# Antibody Fv designs against molybdopterin synthase sulfur carrier subunit

The target is bacterial molybdopterin synthase sulfur carrier subunit: MTTATATIRVRLFARYAELVGRAEAAVSVSLPATVDDVVRRLRDEFPGARELPERPLAAVNLRQVKLDTRVKDGDEVALLPPIAGG

The starting Fv, numbered sequentially along each chain: VH: EVQLVESGAEVKKPGASVKVSCKASGYTSLFDIIHWVRQAPGQRLEWMGWIEPDFGDTKYSQKFQDRVTITRDTSASTAYMELSSLRSEDTAIYYCAREEMILYEVSGEPRLRIKSYWGQGTLVTVSS VL: QSALTQPASVSGSPGQSITISCTGTSSDFGSYSSVSWFQQHPGKAPKLMLYDVSKRQSGVSSRFSGSKSGNTASLTISGLQAEDEADYYCSSSTDNYDYVFGGGTKLTVL

The predicted pose of the binder on its target:
């Protein structure tokens, strides 16, 4: 059953935060939605987010997940960039 | 603790290919990135690329993108780097390195730190 | 891929502080300002000491600190000890998410 729209908090670190211009953003998605849908909405709403990798590493509420994981209203999605290079 | 064990030393002729393996043991997180870095004798470290093992996504150095292929076998907890069309200047030690990302909270604010693990290195010698 | 510029060598006496510089162009650092530092003893794999300019990897002594100003990052080692004698490499990402290493600095403890 669709509950229409969810608001998802997106947490960004390091390079991803610089690209988007902030460490936290909020995006709206139509339910049912996945983490991949959240990332797509982030790219639509923030021009800098279009430089993100196609499949960034992600967590929902601090737990590592795959991009096809479903989200619900009020969830927090973190996107995790590689940092050290080795 | 995670350990990375690379395959043994290799001797190759120019024009051949080499495939180095990197096996992880211990606890493995899906937040890991596996990098490949080489070092020719007496030279600097040189980044070759990375793989995210869960999805298999890769990024390659522009210098190597035409000759390097990085793959993984998730069931074996192993990453591979294959370098083709070998030349004598490809003689180097080839390292795999794991960048483990650790997400945690301090007073309700998410924080990210990393841990780095390196394999012992694989010597590849290219000679005629 | 451009190398970051480091001095070829630096020396110091036990107990002193030393600083190793790492200088790049804007494209070498891109808009991404994160810098990492690696220590490598002879015959050993590199070890990450610092990442994201100044954050220490777990288990790295607080004698190691990092900073960045403009296009120059610095690694400072205080209370220099014999075991600090090693090669040190900086690294950074480029605009294309490639990584580049500096040419390396040999630290000698006299």
């Amino acid at each position: 059953m669709t509950t229409a729209t969810a608001t998802i908090r997106v947490r960004l670190f390091a390079r991803y935060a610089e690209l988007v211009g902030r460490a936290e953003a909020a995006v709206s998605v139509s339910l049912p939605a996945t983490v991949d849908d959240v990332v797509r909405r982030l790219r639509d709403e923030f021009p800098g987010a279009r430089e993100l990798p196609e499949r960034p590493l992600a967590a929902v509420n601090l737990r590592q997940v795959k991009l096809d994981t479903r989200v619900k209203d009020g969830d927090e999605v973190a996107l995790l960039p590689p940092i050290a290079g080795g | 603790e995670v350990q990375l064990v690379e395959s043994g030393a290799e001797v190759k002729k120019p024009g051949a290919s080499v495939k180095v393996s990197c096996k992880a043991s211990g606890y493995t997180s899906l937040f890991d990135i596996i990098h490949w870095v080489r070092q020719a004798p007496g030279q600097r470290l040189e980044w070759m690329g990375w793989i995210e093992p869960d999805f298999g996504d890769t990024k390659y150095s522009q210098k190597f993108q035409d000759r390097v292929t990085i793959t993984r076998d998730t069931s074996a907890s192993t990453a591979y780097m294959e370098l083709s069309s070998l030349r004598s200047e490809d003689t180097a030690i080839y390292y795999c390195a794991r960048e483990e990302m650790i997400l945690y909270e301090v007073s309700g604010e998410p924080r990210l730190r990393i841990k780095s693990y390196w394999g012992q290195g694989t010597l590849v010698t290219v000679s005629s | 891929q451009s190398a970051l510029t480091q001095p070829a060598s630096v020396s110091g006496s036990p107990g002193q502080s030393i600083t190793i510089s790492c200088t790049g162009t804007s494209s070498d650092f891109g808009s991404y300002s994160s810098v990492s530092w690696f220590q490598q003893h002879p015959g050993k794999a590199p070890k990450l000491m610092l990442y994201d300019v100044s954050k220490r990897q777990s288990g790295v002594s607080s004698r190691f600190s990092g900073s960045k100003s403009g296009n120059t990052a610095s690694l400072t080692i205080s209370g220099l000890q014999a075991e600090d004698e090693a090669d040190y490499y900086c690294s950074s990402s480029t605009d294309n998410y490639d990584y580049v290493f500096g040419g390396g600095t040999k630290l000698t403890v006299l």

All structures and binding outcomes here are a model's predictions, not measurements.

## Heavy-chain Ser29Tyr, light-chain Ser33His

Heavy-chain Ser29 makes no consistent target contact, and light-chain Ser33 only grazes target Glu18. The substitutions bring a large predicted loss, so the starting Fv remains the parent sequence. The model cannot place this design reliably, and the sparse original contacts do not explain why.

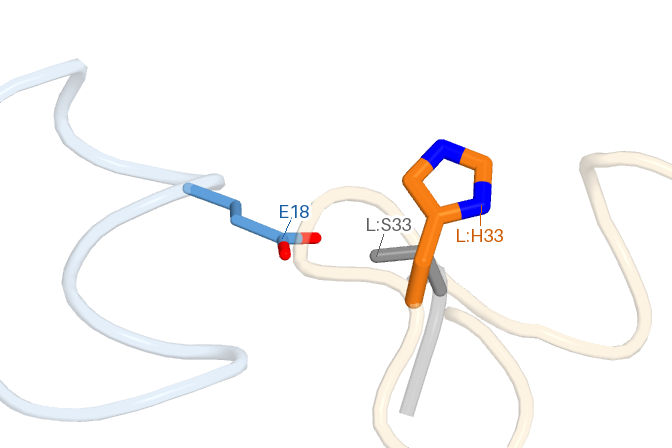
Light-chain Ser33His overlaid on the parent pose, with the old side chain gray, the new one orange and target Glu18 blue. These views use one predicted model apiece and draw its polar contacts as dashes; a bond that most other predictions lack is treated as absent in the text.

## Heavy-chain Glu105Met and Leu112Val

Heavy-chain Glu105 touches target Leu62 near the like-charged Glu76, while heavy-chain Leu112 rests against target Phe13, Leu80 and Ile83. This design is inferior by the score. No reliable pose emerges, though the shorter valine may cover that hydrophobic patch less well.

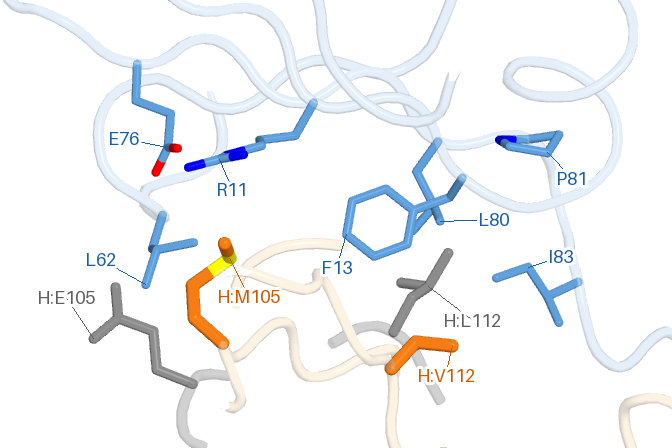
Heavy-chain Leu112Val and Glu105Met with target Phe13, Leu62, Glu76, Leu80 and Ile83.

## Heavy-chain Ala97Ser and Glu99Phe

Heavy-chain Ala97 touches the target's C-terminal Gly86, and heavy-chain Glu99 hydrogen-bonds to the backbone of target Ile83, Ala84 and Gly85. The pair is predicted to destabilize the complex. Serine loses the contact, and phenylalanine lies against target Ala84 and Gly85 without hydrogen bonds, probably leaving the tail's backbone unsatisfied.

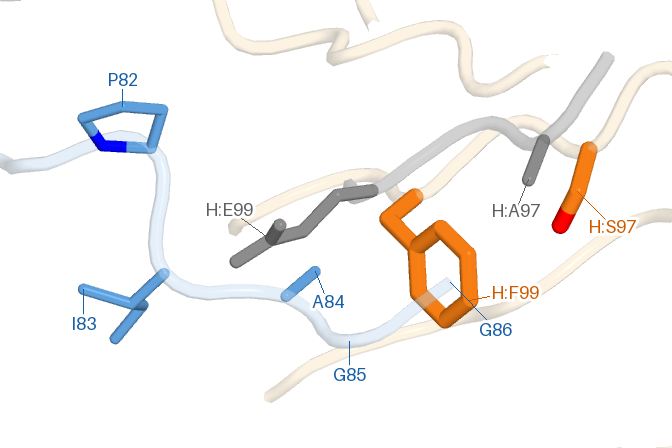
Heavy-chain Glu99Phe and Ala97Ser with target Pro82 through Gly86.

## Light-chain Ser34Ala and Tyr97Trp

Light-chain Ser34 brushes target Ile83. In CDR-L3, Tyr97 contacts target Arg15 and hydrogen-bonds to the backbone of target Glu51. The result is a predicted gain, and this design becomes the parent sequence. Alanine makes no lasting contact, but tryptophan spreads across target Arg15, Tyr16, Leu19 and Pro53, suggesting that its larger ring buries more nonpolar surface.

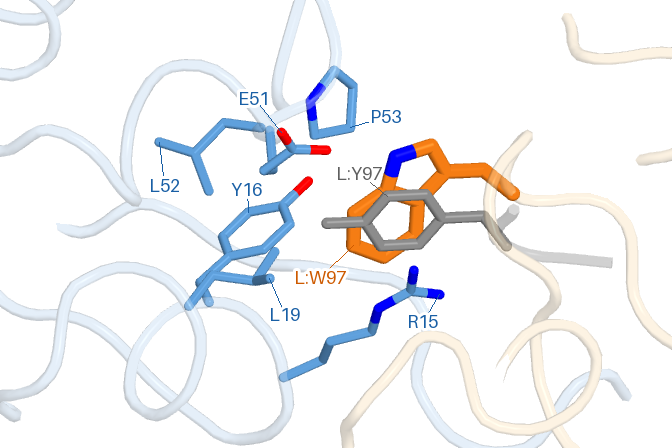
Light-chain Tyr97Trp with target Arg15, Tyr16, Leu19, Glu51 and Pro53.

## Heavy-chain Phe55Ile, light-chain Tyr32Phe

Heavy-chain Phe55, in CDR-H2, covers target Gln64, Val65 and Lys66, and light-chain Tyr32 meets target Ala14, Arg15 and Glu18. By the model, this design is less likely to bind. Isoleucine falls out of contact, and the new phenylalanine keeps only target Arg15. Either the lost ring or the lost hydroxyl could be responsible.

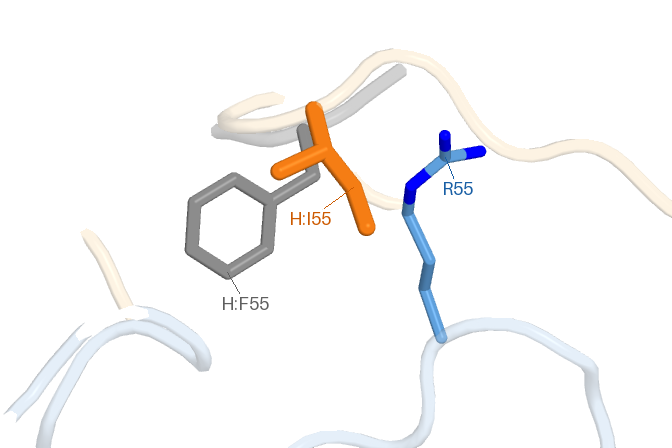
Heavy-chain Phe55Ile with target Arg55, the parent overlaid on the new pose.

## Heavy-chain Leu30Ser, light-chain Tyr32Asn

Heavy-chain Leu30 grazes target Gln64, while light-chain Tyr32 lies against target Ala14, Arg15 and Glu18. The design is far inferior by the score. Its placement is uncertain, but asparagine may be too small to replace tyrosine against the target helix.

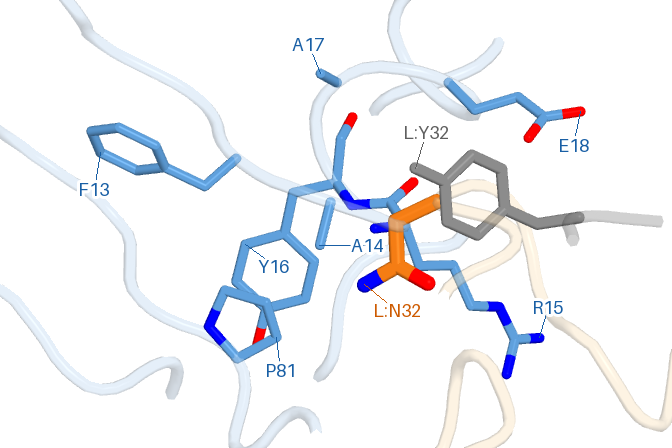
Light-chain Tyr32Asn overlaid on the parent pose, near target Ala14, Arg15 and Glu18.

## Heavy-chain Phe31Leu, light-chain Tyr99Ala

Heavy-chain Phe31 contacts target Ala59, Leu62, Arg63, Gln64 and Leu80. Light-chain Tyr99 lines the target's tail and hydrogen-bonds to its Pro82 backbone. A predicted loss follows. Leucine reaches target Leu57, Gln64 and Leu80, whereas alanine only skims target Gly85, so weaker support for the tail is a plausible cause.

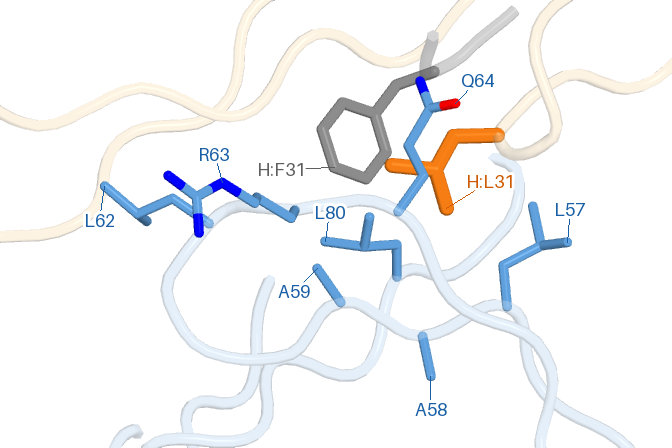
Heavy-chain Phe31Leu with target Leu57, Ala59, Leu62, Gln64 and Leu80.

## Heavy-chain Glu109Arg and Pro110Met

In CDR-H3, Glu109 sits near the like-charged target Glu24, and Pro110 touches target Arg11 and Phe13. These substitutions are predicted to stabilize the complex and join the parent sequence. Arginine only brushes target Arg11. Methionine forms a backbone hydrogen bond to that residue and contacts it along with target Phe13, Leu62 and Glu76. Broader packing and relief of charge repulsion may both contribute.

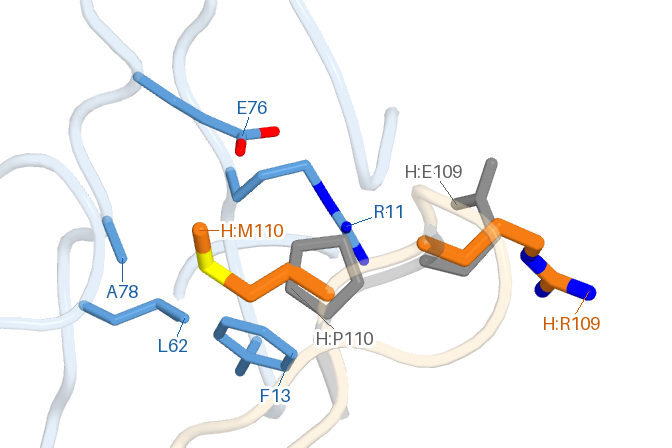
Heavy-chain Pro110Met and Glu109Arg with target Arg11, Phe13, Leu62, Glu76 and Ala78.

## Light-chain Gly30Trp and Trp97Tyr

Light-chain Gly30 has no regular target partner, while light-chain Trp97 covers target Arg15, Tyr16, Leu19 and Pro53. The model finds this design much less likely to bind. The new tryptophan reaches target Glu18, but the restored tyrosine touches only target Pro82. This fits a preference for tryptophan at light-chain position 97, although neither substitution is tested alone.

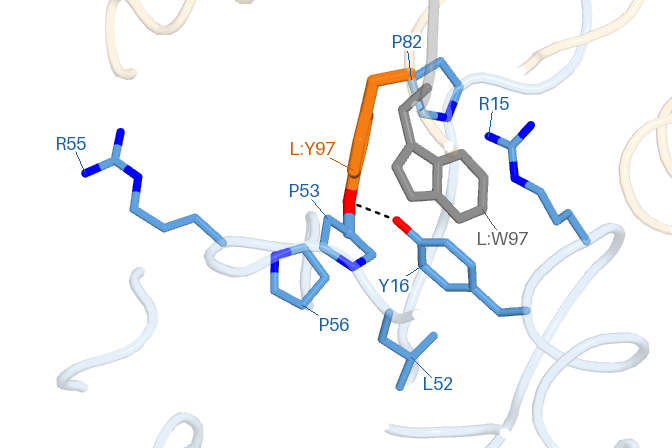
Light-chain Trp97Tyr with target Arg15, Tyr16, Pro53 and Pro82.

## Heavy-chain Leu30Phe and Glu99Arg

Heavy-chain Leu30 skims target Leu62 through Gln64, and heavy-chain Glu99 hydrogen-bonds to the target's tail. The predicted loss is large. Phenylalanine meets target Arg63 and Gln64, while arginine touches target Ile83 and Ala84 without hydrogen bonds. Its side chain cannot accept them from backbone amides as glutamate's can, which likely matters.

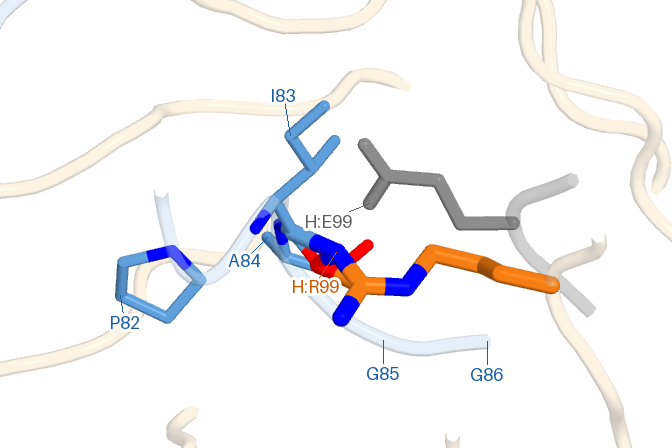
Heavy-chain Glu99Arg with target Pro82 through Gly86.

## Heavy-chain Ala97Val and Glu99Leu

Heavy-chain Ala97 abuts target Gly86, and heavy-chain Glu99 holds the backbone just before it. This pair is predicted to destabilize the complex severely. Valine makes no consistent contact, leucine keeps only target Ile83, and heavy-chain His35 loses both terminal glycines. Nonpolar bulk seems a poor replacement for hydrogen bonds here.

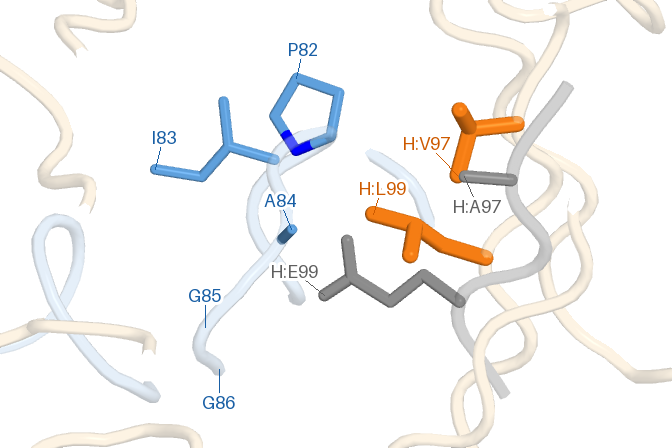
Heavy-chain Glu99Leu and Ala97Val with target Pro82 through Gly86.

## Heavy-chain Phe55Ser and Met101Gly

Heavy-chain Phe55 rests on target Gln64 through Lys66, and heavy-chain Met101 on target Pro82. By the score, the design is far inferior to the parent sequence. Neither new residue keeps hold of the target, presumably because serine and glycine are too small to reach it.

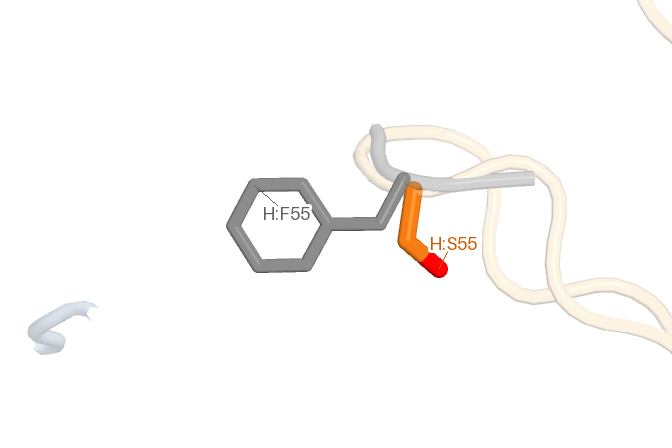
Heavy-chain Phe55Ser, with the parent overlaid on the new pose and no target residue within drawing range.

## Heavy-chain Phe31Pro and Leu103Arg

Heavy-chain Phe31 touches target Ala59, Gln64 and Leu80, while heavy-chain Leu103 sits among target Phe13, Leu62 and Leu80. A large predicted loss results. The model settles on no dependable pose. Proline may distort CDR-H1, and arginine would bring a charge onto a hydrophobic patch.

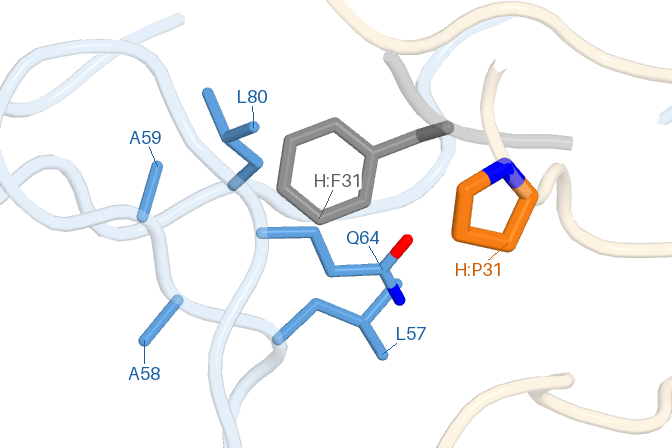
Heavy-chain Phe31Pro overlaid on the parent pose, near target Ala59, Gln64 and Leu80.

## Heavy-chain Phe31Ile and Glu105Tyr

Heavy-chain Phe31 contacts target Ala59, Gln64 and Leu80, and heavy-chain Glu105 lies on target Leu62, close to target Glu76. This design is superior by the score and becomes the parent sequence. Isoleucine retains only target Gln64, while tyrosine keeps target Leu62 and hydrogen-bonds to target Glu76. Exchanging repulsion for a hydrogen bond, which the earlier methionine could not donate, may explain the gain, though the substitutions are not separated.

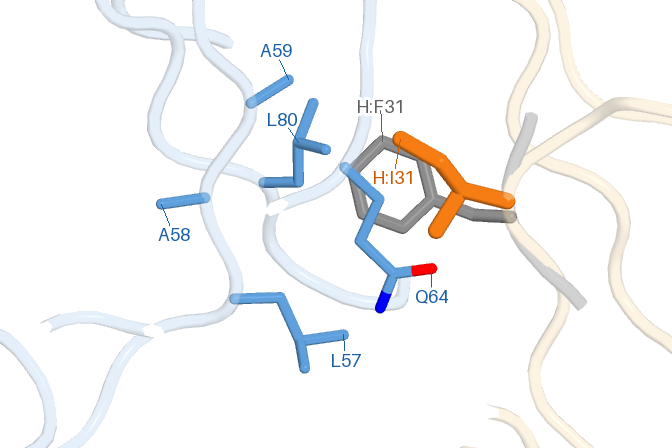
Heavy-chain Phe31Ile with target Leu57, Ala59, Gln64 and Leu80.

## Heavy-chain Glu99Pro and Glu100Asp

Heavy-chain Glu99 bonds to the backbone of target Ile83 through Gly85, whereas heavy-chain Glu100 has no lasting target contact. The design is much less likely to bind, by the model. The pose shifts, leaving proline against target Gly86 and aspartate still out of contact. Lost hydrogen bonds and an altered CDR-H3 backbone are plausible causes.

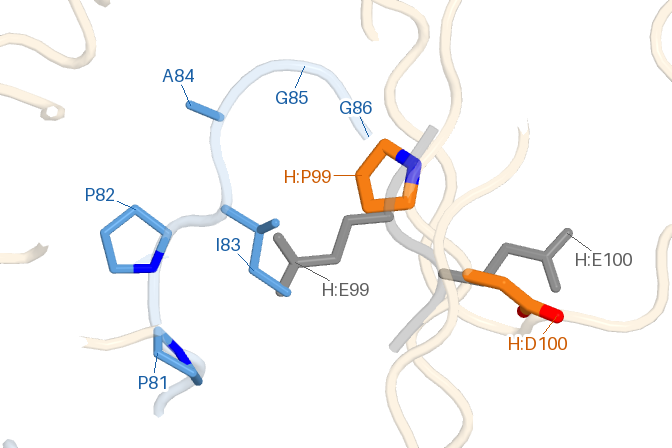
Heavy-chain Glu99Pro and Glu100Asp with target Pro81 through Gly86.

## Final design and what the predictions favor

The best design carries light-chain Ser34Ala and Tyr97Trp with heavy-chain Phe31Ile, Glu105Tyr, Glu109Arg and Pro110Met. It shows a large predicted gain over the start, and its interface is modelled with confidence.

Final sequence: VH: EVQLVESGAEVKKPGASVKVSCKASGYTSLIDIIHWVRQAPGQRLEWMGWIEPDFGDTKYSQKFQDRVTITRDTSASTAYMELSSLRSEDTAIYYCAREEMILYYVSGRMRLRIKSYWGQGTLVTVSS VL: QSALTQPASVSGSPGQSITISCTGTSSDFGSYSAVSWFQQHPGKAPKLMLYDVSKRQSGVSSRFSGSKSGNTASLTISGLQAEDEADYYCSSSTDNWDYVFGGGTKLTVL

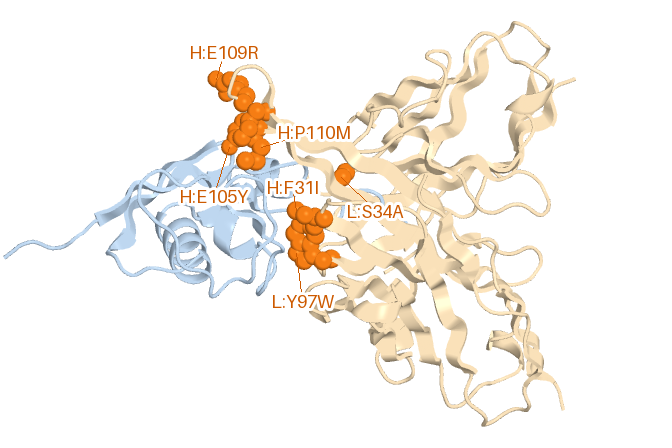
The final complex, with the target pale blue, the Fv pale orange and substituted side chains as orange spheres.

The predictions favor a pocket that hydrogen-bonds to the target's C-terminal backbone, using heavy-chain Glu99 and Ser116 and light-chain Ser91 and Tyr99. Every design replacing heavy-chain Glu99 fares worse, although each also carries a second substitution.

Around that pocket, they favor hydrophobic heavy-chain Leu103, Met110 and Leu112 at the target's Phe13 patch. Aromatic rings suit heavy-chain position 55, against target Gln64 through Lys66, and light-chain position 97, where tryptophan covers the target helix. Near target acids, the model prefers complementary partners: in the final design, heavy-chain Tyr105 hydrogen-bonds to target Glu76 and heavy-chain Arg109 forms a salt bridge with target Glu24.

Heavy-chain position 31 need not be aromatic. The paired results argue against shrinking heavy-chain Phe55 or light-chain Tyr32 and Tyr99, putting charge on the hydrophobic patch, or trading the tail's hydrogen bonds for bulk.